Mutating a nanobody against a Streptomyces antibiotic biosynthesis monooxygenase

A proline on a beta strand marks this site on the Streptomyces antibiotic biosynthesis monooxygenase, with helical leucines and arginines nearby. All structures and effects here come from computer prediction, and none has been confirmed by experiment.

Target sequence: MIVLVNVFQVRRSTAEFEREFARAAECMRAQPGFLHHRLLRSLGTGSTYVNVAEWQDEQSLRDALARPEVTERLRPLAAFATGRPTVCRPVLDGSPLEV

Starting nanobody: EVQLVESGGGLVQPGGSLRLSCAASGRTISTLNMAWYRQAPGKGRELVAGITVGGSTGYADSVKGRFTISRDNAKNTLYLQMNSLRPEDTAVYYCVAVDDPEIEDVRLFVFAENYWGQGTLVTVSS

Structure prediction before any mutation:
């Protein structure tokens, strides 16, 4: 399992960004090897978003991003935000300590 | 700001070759991730080939072994060598710059801000 972490700086219209992101995410959620995602919005100014997406493996993510129908759905996001993607491997997992 | 101007498109027979050029101005391409995209009639734009600041390259499966992306930093120019051309390669080809040097996988370029050229038409027909 790998995690795509993508930090978006939204330049305009957070409502439109969220709507366009939901459309793009629908396409990504349909791809083989997609596991889970969560789009987070910063509490401060509210213009920074972080998408945390879990994929079965790097190949599944690469195969999804190689499909023109996927990239066509992702491209409209560029009108609203600049992303900074990083592909990660989990290295530490923690739950609340019991007292 | 970066400005991108493509050239080298034209009509070619199947099995032929073309070399596309993309002249960049406003910034040096040595600091930019660069790519070629194409748009066939009635289809969306797709990544053809990309090259990172670090020199890593990636290709669409449909062009692997036939196309080669390269850059000449001294001429501030990106190239696409296209060999063994097929009718399916007929498209408008776009030069693209991605202003995030931290991206190390060309498939992730779609998420970053892109600068686009106006395109050059390649027609492959018998």
């Amino acid at each position: 399992m790998i995690v795509l972490v993508n930090v978006f700086q939204v330049r305009r219209s957070t409502a439109e960004f969220e709507r366009e992101f939901a459309r793009a995410a629908e396409c990504m959620r349909a791809q083989p090897g997609f596991l889970h995602h969560r789009l987070l919005r910063s509490l401060g100014t509210g213009s920074t978003y972080v998408n945390v997406a879990e994929w079965q493996d790097e190949q599944s993510l690469r195969d999804a991003l190689a499909r023109p129908e996927v990239t066509e759905r992702l491209r409209p996001l560029a009108a609203f935000a600049t992303g900074r993607p990083t592909v990660c491997r989990p290295v530490l997992d923690g739950s609340p300590l019991e007292v | 700001e970066v400005q991108l101007v493509e050239s080298g498109g034209g009509l070619v027979q199947p099995g032929g070759s073309l070399r596309l050029s993309c002249a960049a101005s406003g910034r040096t391409i040595s600091t930019l991730n660069m790519a070629w995209y194409r748009q066939a009639p009635g289809k969306g734009r797709e990544l053809v080939a990309g090259i990172t600041v670090g020199g890593s390259t990636g290709y669409a499966d449909s062009v692997k072994g036939r196309f080669t992306i390269s850059r000449d930093n001294a001429k501030n120019t990106l190239y696409l060598q296209m060999n063994s051309l097929r009718p399916e390669d007929t498209a408008v080809y776009y030069c693209v710059a991605v202003d995030d040097p931290e991206i190390e996988d060309v498939r992730l370029f779609v998420f970053a801000e892109n600068y686009w050229g106006q395109g050059t038409l390649v027609t492959v027909s018998s």

Numbering runs sequentially along each chain, with no antibody scheme. At the start, the nanobody's CDR3 loop makes most of the contacts, spanning from that proline, Pro85, to target Arg62 and Leu74, while the framework meets target Pro68 and Arg75. Each design is made from the best one so far, the parent sequence, and compared with it.

1. Mutating aspartate 100 to leucine in CDR3 has a neutral predicted effect. The aspartate only grazes target Gly83, Arg84 and Pro85, whereas the leucine rests against Arg84. Salt bridges also appear from binder Glu102 to target Arg84 and from binder Glu113 to target Arg75, but they bring no net benefit, and Asp100 stays.

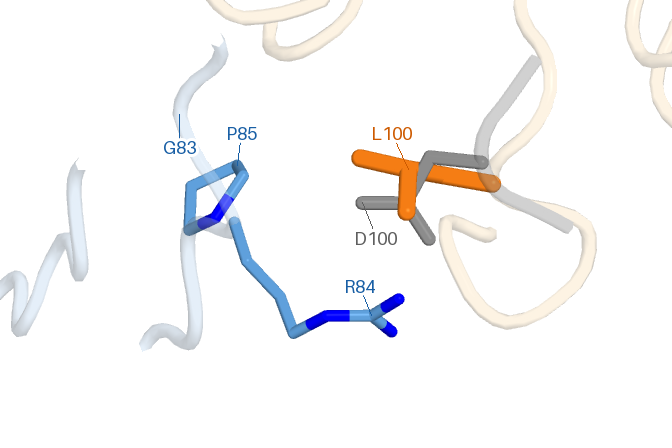
Aspartate 100 to leucine, with the old side chain in gray, the new one in orange, and target Gly83, Arg84 and Pro85 in blue. These views use one predicted model apiece and draw its polar contacts as dashes; the text goes by what most predictions agree on, which may be fewer bonds.

2. Leucine 108 to tryptophan, also in CDR3, is strongly disfavored by the calculation. The leucine lies against Pro85 and Val87 on the target strand, while the mutant cannot be placed reliably. The indole may be too bulky for this spot, though there are no trustworthy new contacts to check that against.

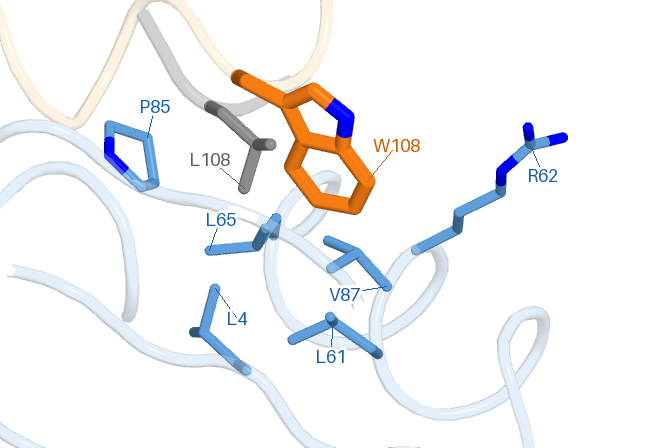
Leucine 108 to tryptophan, with target residues including Leu65, Pro85 and Val87.

3. With valine 110 to aspartate in CDR3, the modelled interface deteriorates sharply. Val110 touches the target's helical Thr71 and Leu74, and with aspartate no dependable binding arrangement emerges. A likely reason is the cost of stripping water from a carboxylate to set it against a leucine.

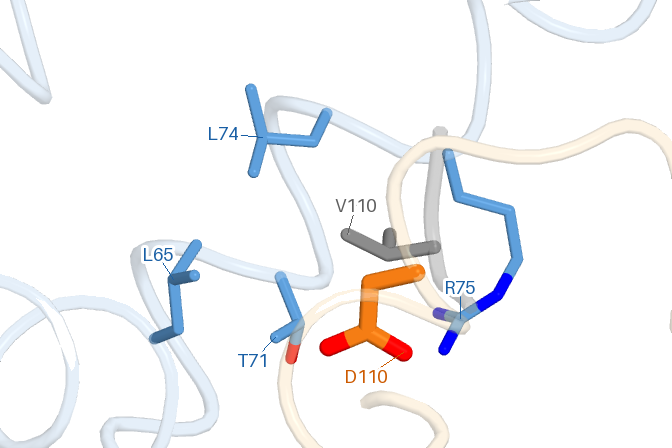
Valine 110 to aspartate, overlaid on the parent's pose beside target Leu65, Thr71, Leu74 and Arg75.

4. The design carrying isoleucine 103 to leucine performs about as well as the parent sequence in silico. Either CDR3 side chain leans on target Pro85, which suggests that this contact tolerates a change in branching. Binder Arg107 loses touch with target Leu65, and the mutation is not kept.

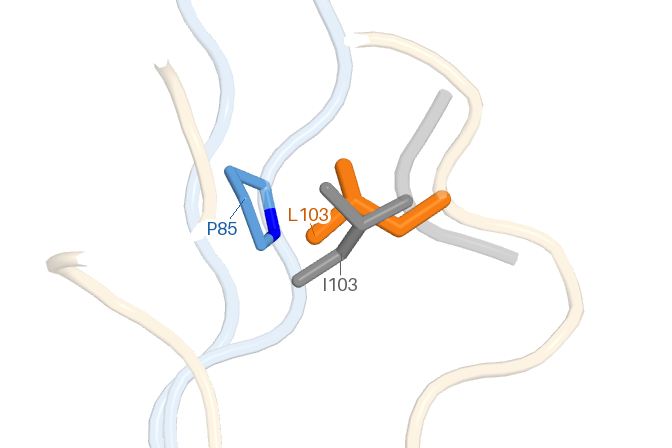
Isoleucine 103 to leucine next to target Pro85.

5. Changing phenylalanine 111 to tryptophan leaves predicted binding essentially level. This CDR3 residue sits in a pocket formed by target Leu4, Asn6, Phe8, Leu65, Leu74 and Pro85, and its backbone hydrogen-bonds to that of target Gly83. Tryptophan preserves all of this, so the pocket seems to accept a larger aromatic ring. Salt bridges form from binder Arg45 and Glu113 to target Glu72 and Arg75, respectively, without tipping the balance, and Phe111 stays.

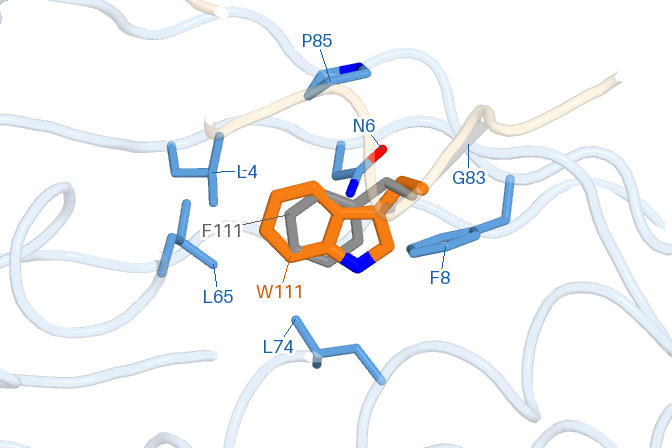
Phenylalanine 111 to tryptophan among target Leu4, Asn6, Phe8, Leu65, Leu74, Gly83 and Pro85.

6. Combining leucine 108 to isoleucine with phenylalanine 111 to serine gives a far poorer predicted binder. The original pair covers target Val87 and the pocket beside Pro85, but the double mutant finds no convincing position. Serine would probably leave the pocket largely empty, although this design cannot separate the two mutations.

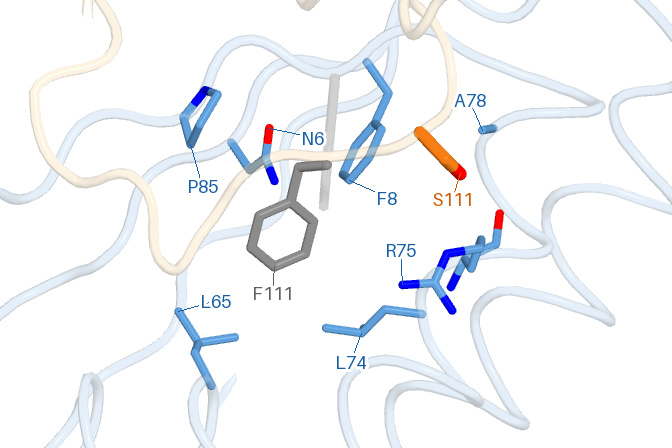
Phenylalanine 111 to serine, overlaid on the parent's pose, with target residues including Asn6, Phe8, Leu65, Leu74 and Pro85.

7. Phenylalanine 111 to histidine, on its own, underperforms by a wide margin in silico. Where phenylalanine nestles among the target's leucines, the histidine variant has no reliable placement. Since tryptophan is tolerated, the inference is that the pocket needs a large nonpolar surface, which the smaller, more polar imidazole lacks.

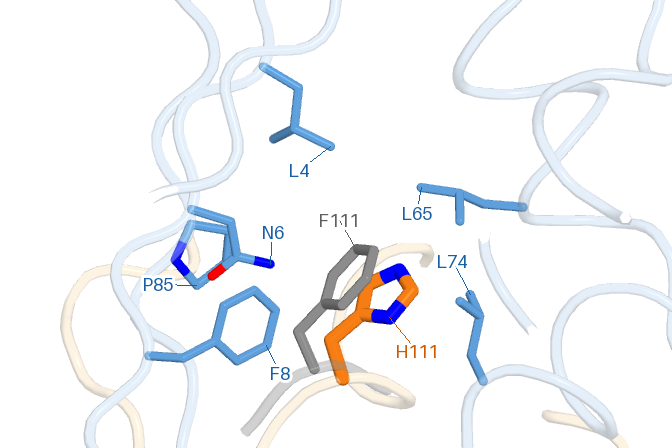
Phenylalanine 111 to histidine, overlaid on the parent's pose among target Leu4, Asn6, Phe8, Leu65, Leu74 and Pro85.

8. For glutamate 113 to glycine in CDR3, the predicted effect is negative. Both residues merely brush target Thr82, while target Thr71 trades its contact with binder Val110 for one with framework Tyr37. These contacts do not explain the loss, though glycine may make the loop too flexible.

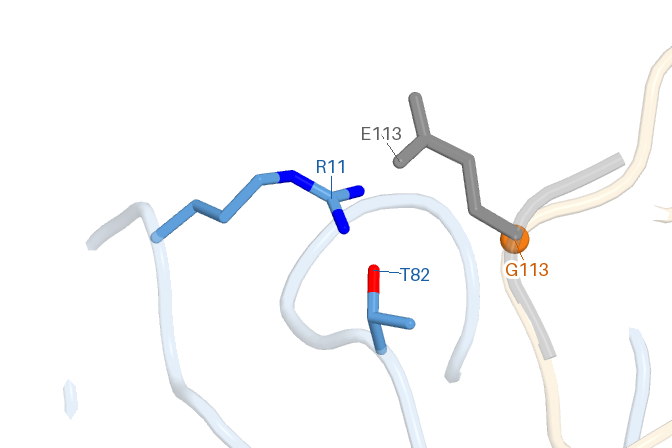
Glutamate 113 to glycine, with target Arg11 and Thr82.

9. Phenylalanine 111 to histidine together with glutamate 113 to serine is heavily disfavored by the calculation. The parent fills the pocket and skims target Thr82, whereas this complex is too uncertain to read. Histidine alone does similar damage, so it could account for the result, and serine evidently offers no rescue.

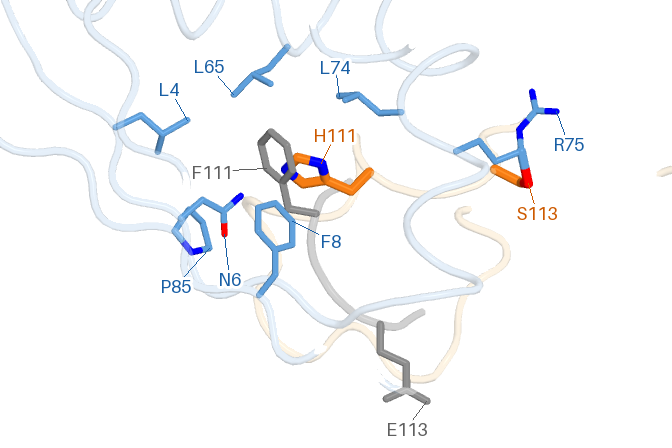
Phenylalanine 111 to histidine and glutamate 113 to serine, with target residues including Leu4, Leu74, Arg75 and Pro85.

10. Leucine 108 to tyrosine makes a poorer predicted binder. The tyrosine keeps target Val87, reaches Leu61 and Leu65, and hydrogen-bonds to Glu58, but it gives up Pro85. Binder Phe111 also loses target Phe8. Taken with the tryptophan result at 108, this suggests that leucine fits against the strand better than a large ring, even one that finds extra partners.

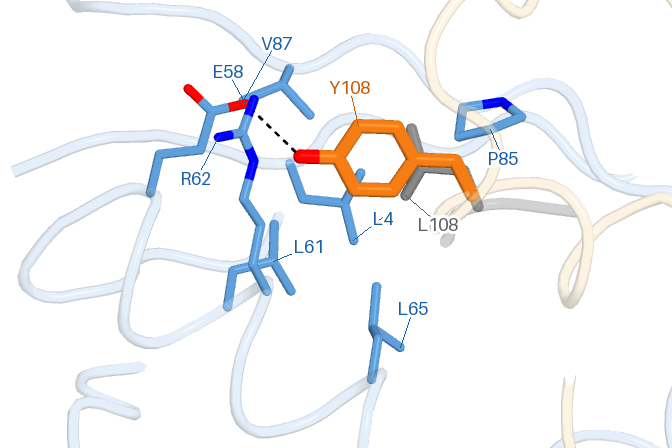
Leucine 108 to tyrosine, with target residues including Glu58, Leu61, Leu65, Pro85 and Val87.

11. With arginine 107 to tryptophan in CDR3, the modelled interface improves greatly. The arginine lies along target Arg62 and Leu65, and tryptophan holds both while extending to Ala66. A flat indole plausibly covers this helix better, and it removes a positive charge from beside Arg62. Target Thr71 passes from binder Val110 to Tyr37, and binder Phe111 loses target Phe8, so that contact appears dispensable. This design becomes the parent sequence.

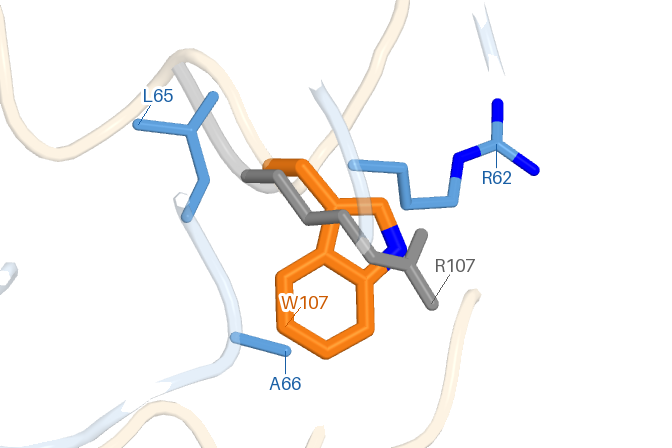
Arginine 107 to tryptophan beside target Arg62, Leu65 and Ala66.

12. Aspartate 99 to methionine, near the start of CDR3, is favored by the calculation. Neither residue makes lasting contact with the target, so the effect is probably indirect, perhaps through loop shape. Framework Arg45 gains a backbone hydrogen bond to target Thr71, while binder Asp105 loses both an unfavorable approach to target Glu58 and a salt bridge with Arg62. Met99 joins Trp107 in the parent sequence.

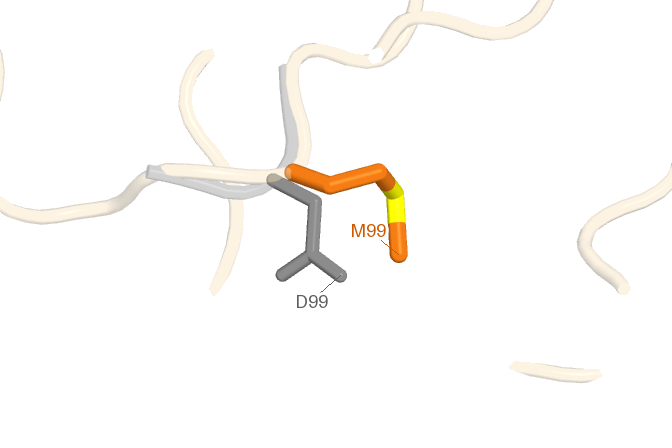
Aspartate 99 to methionine, with no target residue near enough to be drawn.

13. The design pairing leucine 108 to phenylalanine with phenylalanine 111 to glutamine underperforms in silico. Phe108 keeps target Pro85 and Val87 and adds Leu4 and Leu65, while Gln111 exchanges the pocket packing and the Gly83 backbone bond for a hydrogen bond to target Asn6. Among other shifts, binder Ile103 leaves target Pro85 and framework Trp116 leaves target Arg75. The new ring may partly stand in for the old one, but neither mutation is tested alone.

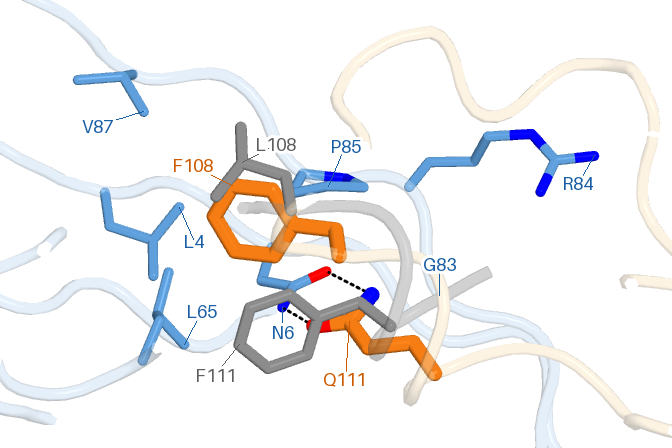
Leucine 108 to phenylalanine and phenylalanine 111 to glutamine, with target residues including Leu4, Asn6, Leu65, Pro85 and Val87.

14. Proline 101 to alanine plus tryptophan 107 to aspartate has a strongly negative predicted effect. CDR3 position 101 has no persistent target partner in either form. Asp107 makes a salt bridge with target Arg62 but gives up the packing across Arg62, Leu65 and Ala66. That loss is a plausible cause, though removing the proline could also alter the loop.

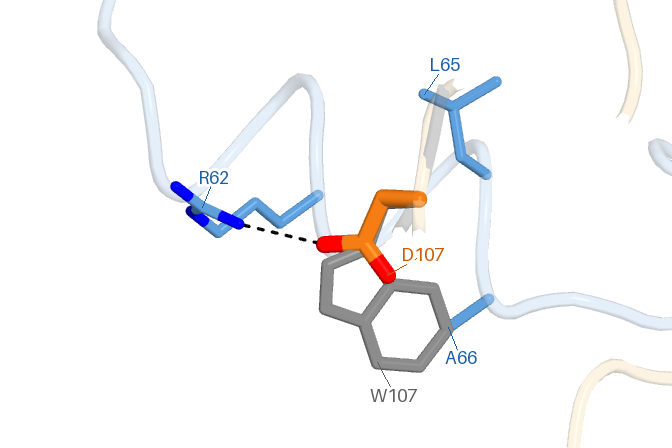
Tryptophan 107 to aspartate beside target Arg62, Leu65 and Ala66.

15. Valine 110 to isoleucine with glutamate 113 to leucine outperforms the parent sequence in silico. The parent's valine reaches only target Leu74, whereas isoleucine, one carbon larger, spans Thr71 as well. Leu113 drops the glutamate's faint contact with target Thr82 and finds no steady replacement. Fuller packing at 110 is a reasonable explanation, but the credit cannot be divided, and both mutations are carried forward.

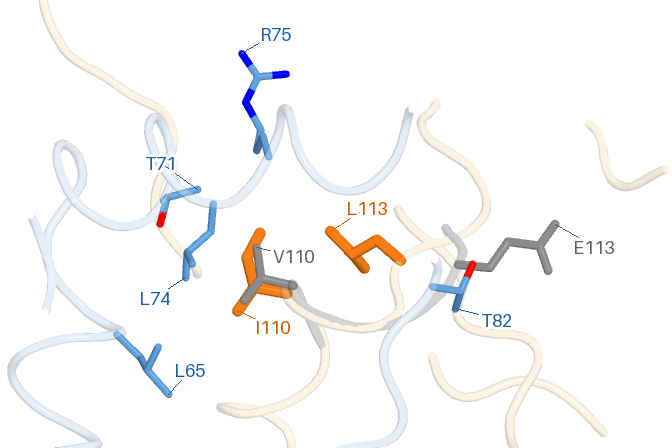
Valine 110 to isoleucine and glutamate 113 to leucine, with target Leu65, Thr71, Leu74, Arg75 and Thr82.

16. Tryptophan 107 to aspartate, now alone, yields a much poorer predicted binder. The salt bridge to target Arg62 again replaces the helix packing, and this time the nanobody shifts. Binder Leu108 loses target Pro85, and binder Phe111 loses target Asn6 and the Gly83 backbone bond, while binder Leu113 picks up target Ala78. An ion pair apparently cannot substitute for the indole's broad contact.

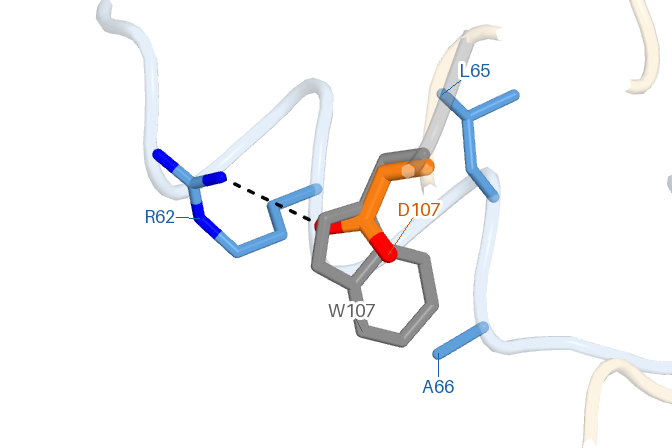
Tryptophan 107 to aspartate, shown with target Arg62, Leu65 and Ala66.

17. With tryptophan 107 to alanine, the modelled interface deteriorates. Alanine still touches target Arg62 but falls short of Leu65 and Ala66, and binder Asp105 comes near the like-charged target Glu58. The loss is milder than with aspartate, suggesting that reduced coverage has one cost and a carboxylate by this nonpolar patch adds another.

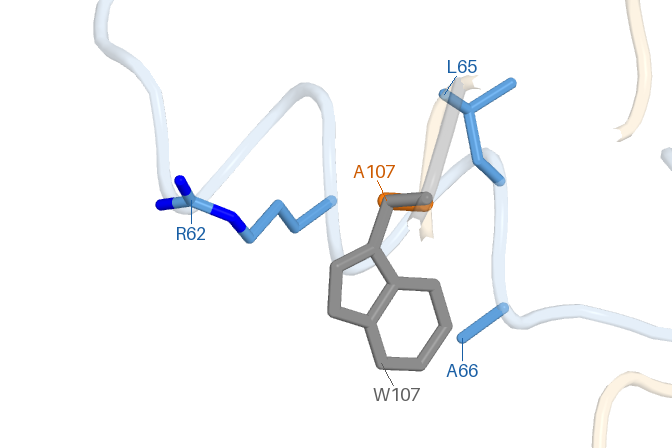
Tryptophan 107 to alanine beside target Arg62, Leu65 and Ala66.

The best design overall is design 15, a far better predicted binder than the starting nanobody, with a confidently modelled interface. It carries aspartate 99 to methionine, arginine 107 to tryptophan, valine 110 to isoleucine and glutamate 113 to leucine.

Final sequence: EVQLVESGGGLVQPGGSLRLSCAASGRTISTLNMAWYRQAPGKGRELVAGITVGGSTGYADSVKGRFTISRDNAKNTLYLQMNSLRPEDTAVYYCVAVMDPEIEDVWLFIFALNYWGQGTLVTVSS

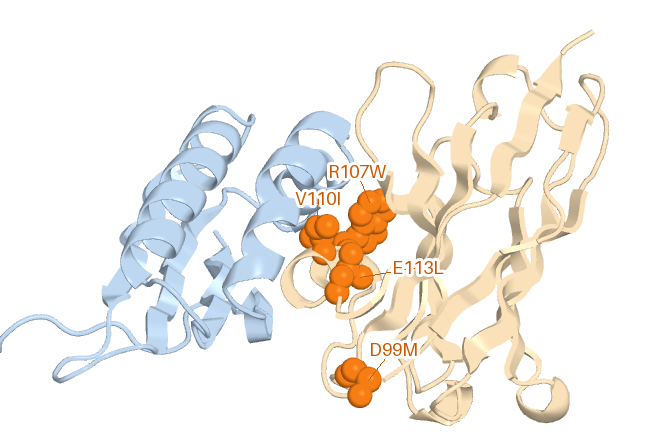
The whole final complex, with the target in pale blue, the nanobody in pale orange, and side chains that differ from the start as orange spheres.

Against this target, the predictions favor a hydrophobic CDR3 face built on binder positions 107, 108, 110 and 111. They prefer tryptophan at 107 across target Arg62, Leu65 and Ala66, and leucine at 108 on target Pro85 and Val87. Position 110 suits an aliphatic side chain against target Thr71 and Leu74, and 111 suits phenylalanine or tryptophan in the pocket, with its backbone bonded to target Gly83.

Around that core, binder position 103 accepts isoleucine or leucine, methionine at 99 seems to help indirectly, and leucine at 113 is supported only alongside Ile110. In the final model, binder Asp100 and Glu102 pair with target Arg84 and binder Asp105 with target Arg62, though added salt bridges do not reliably improve a design. The calculations argue against aspartate at 107 or 110, alanine at 107, large rings at 108, smaller polar residues at 111 and glycine at 113.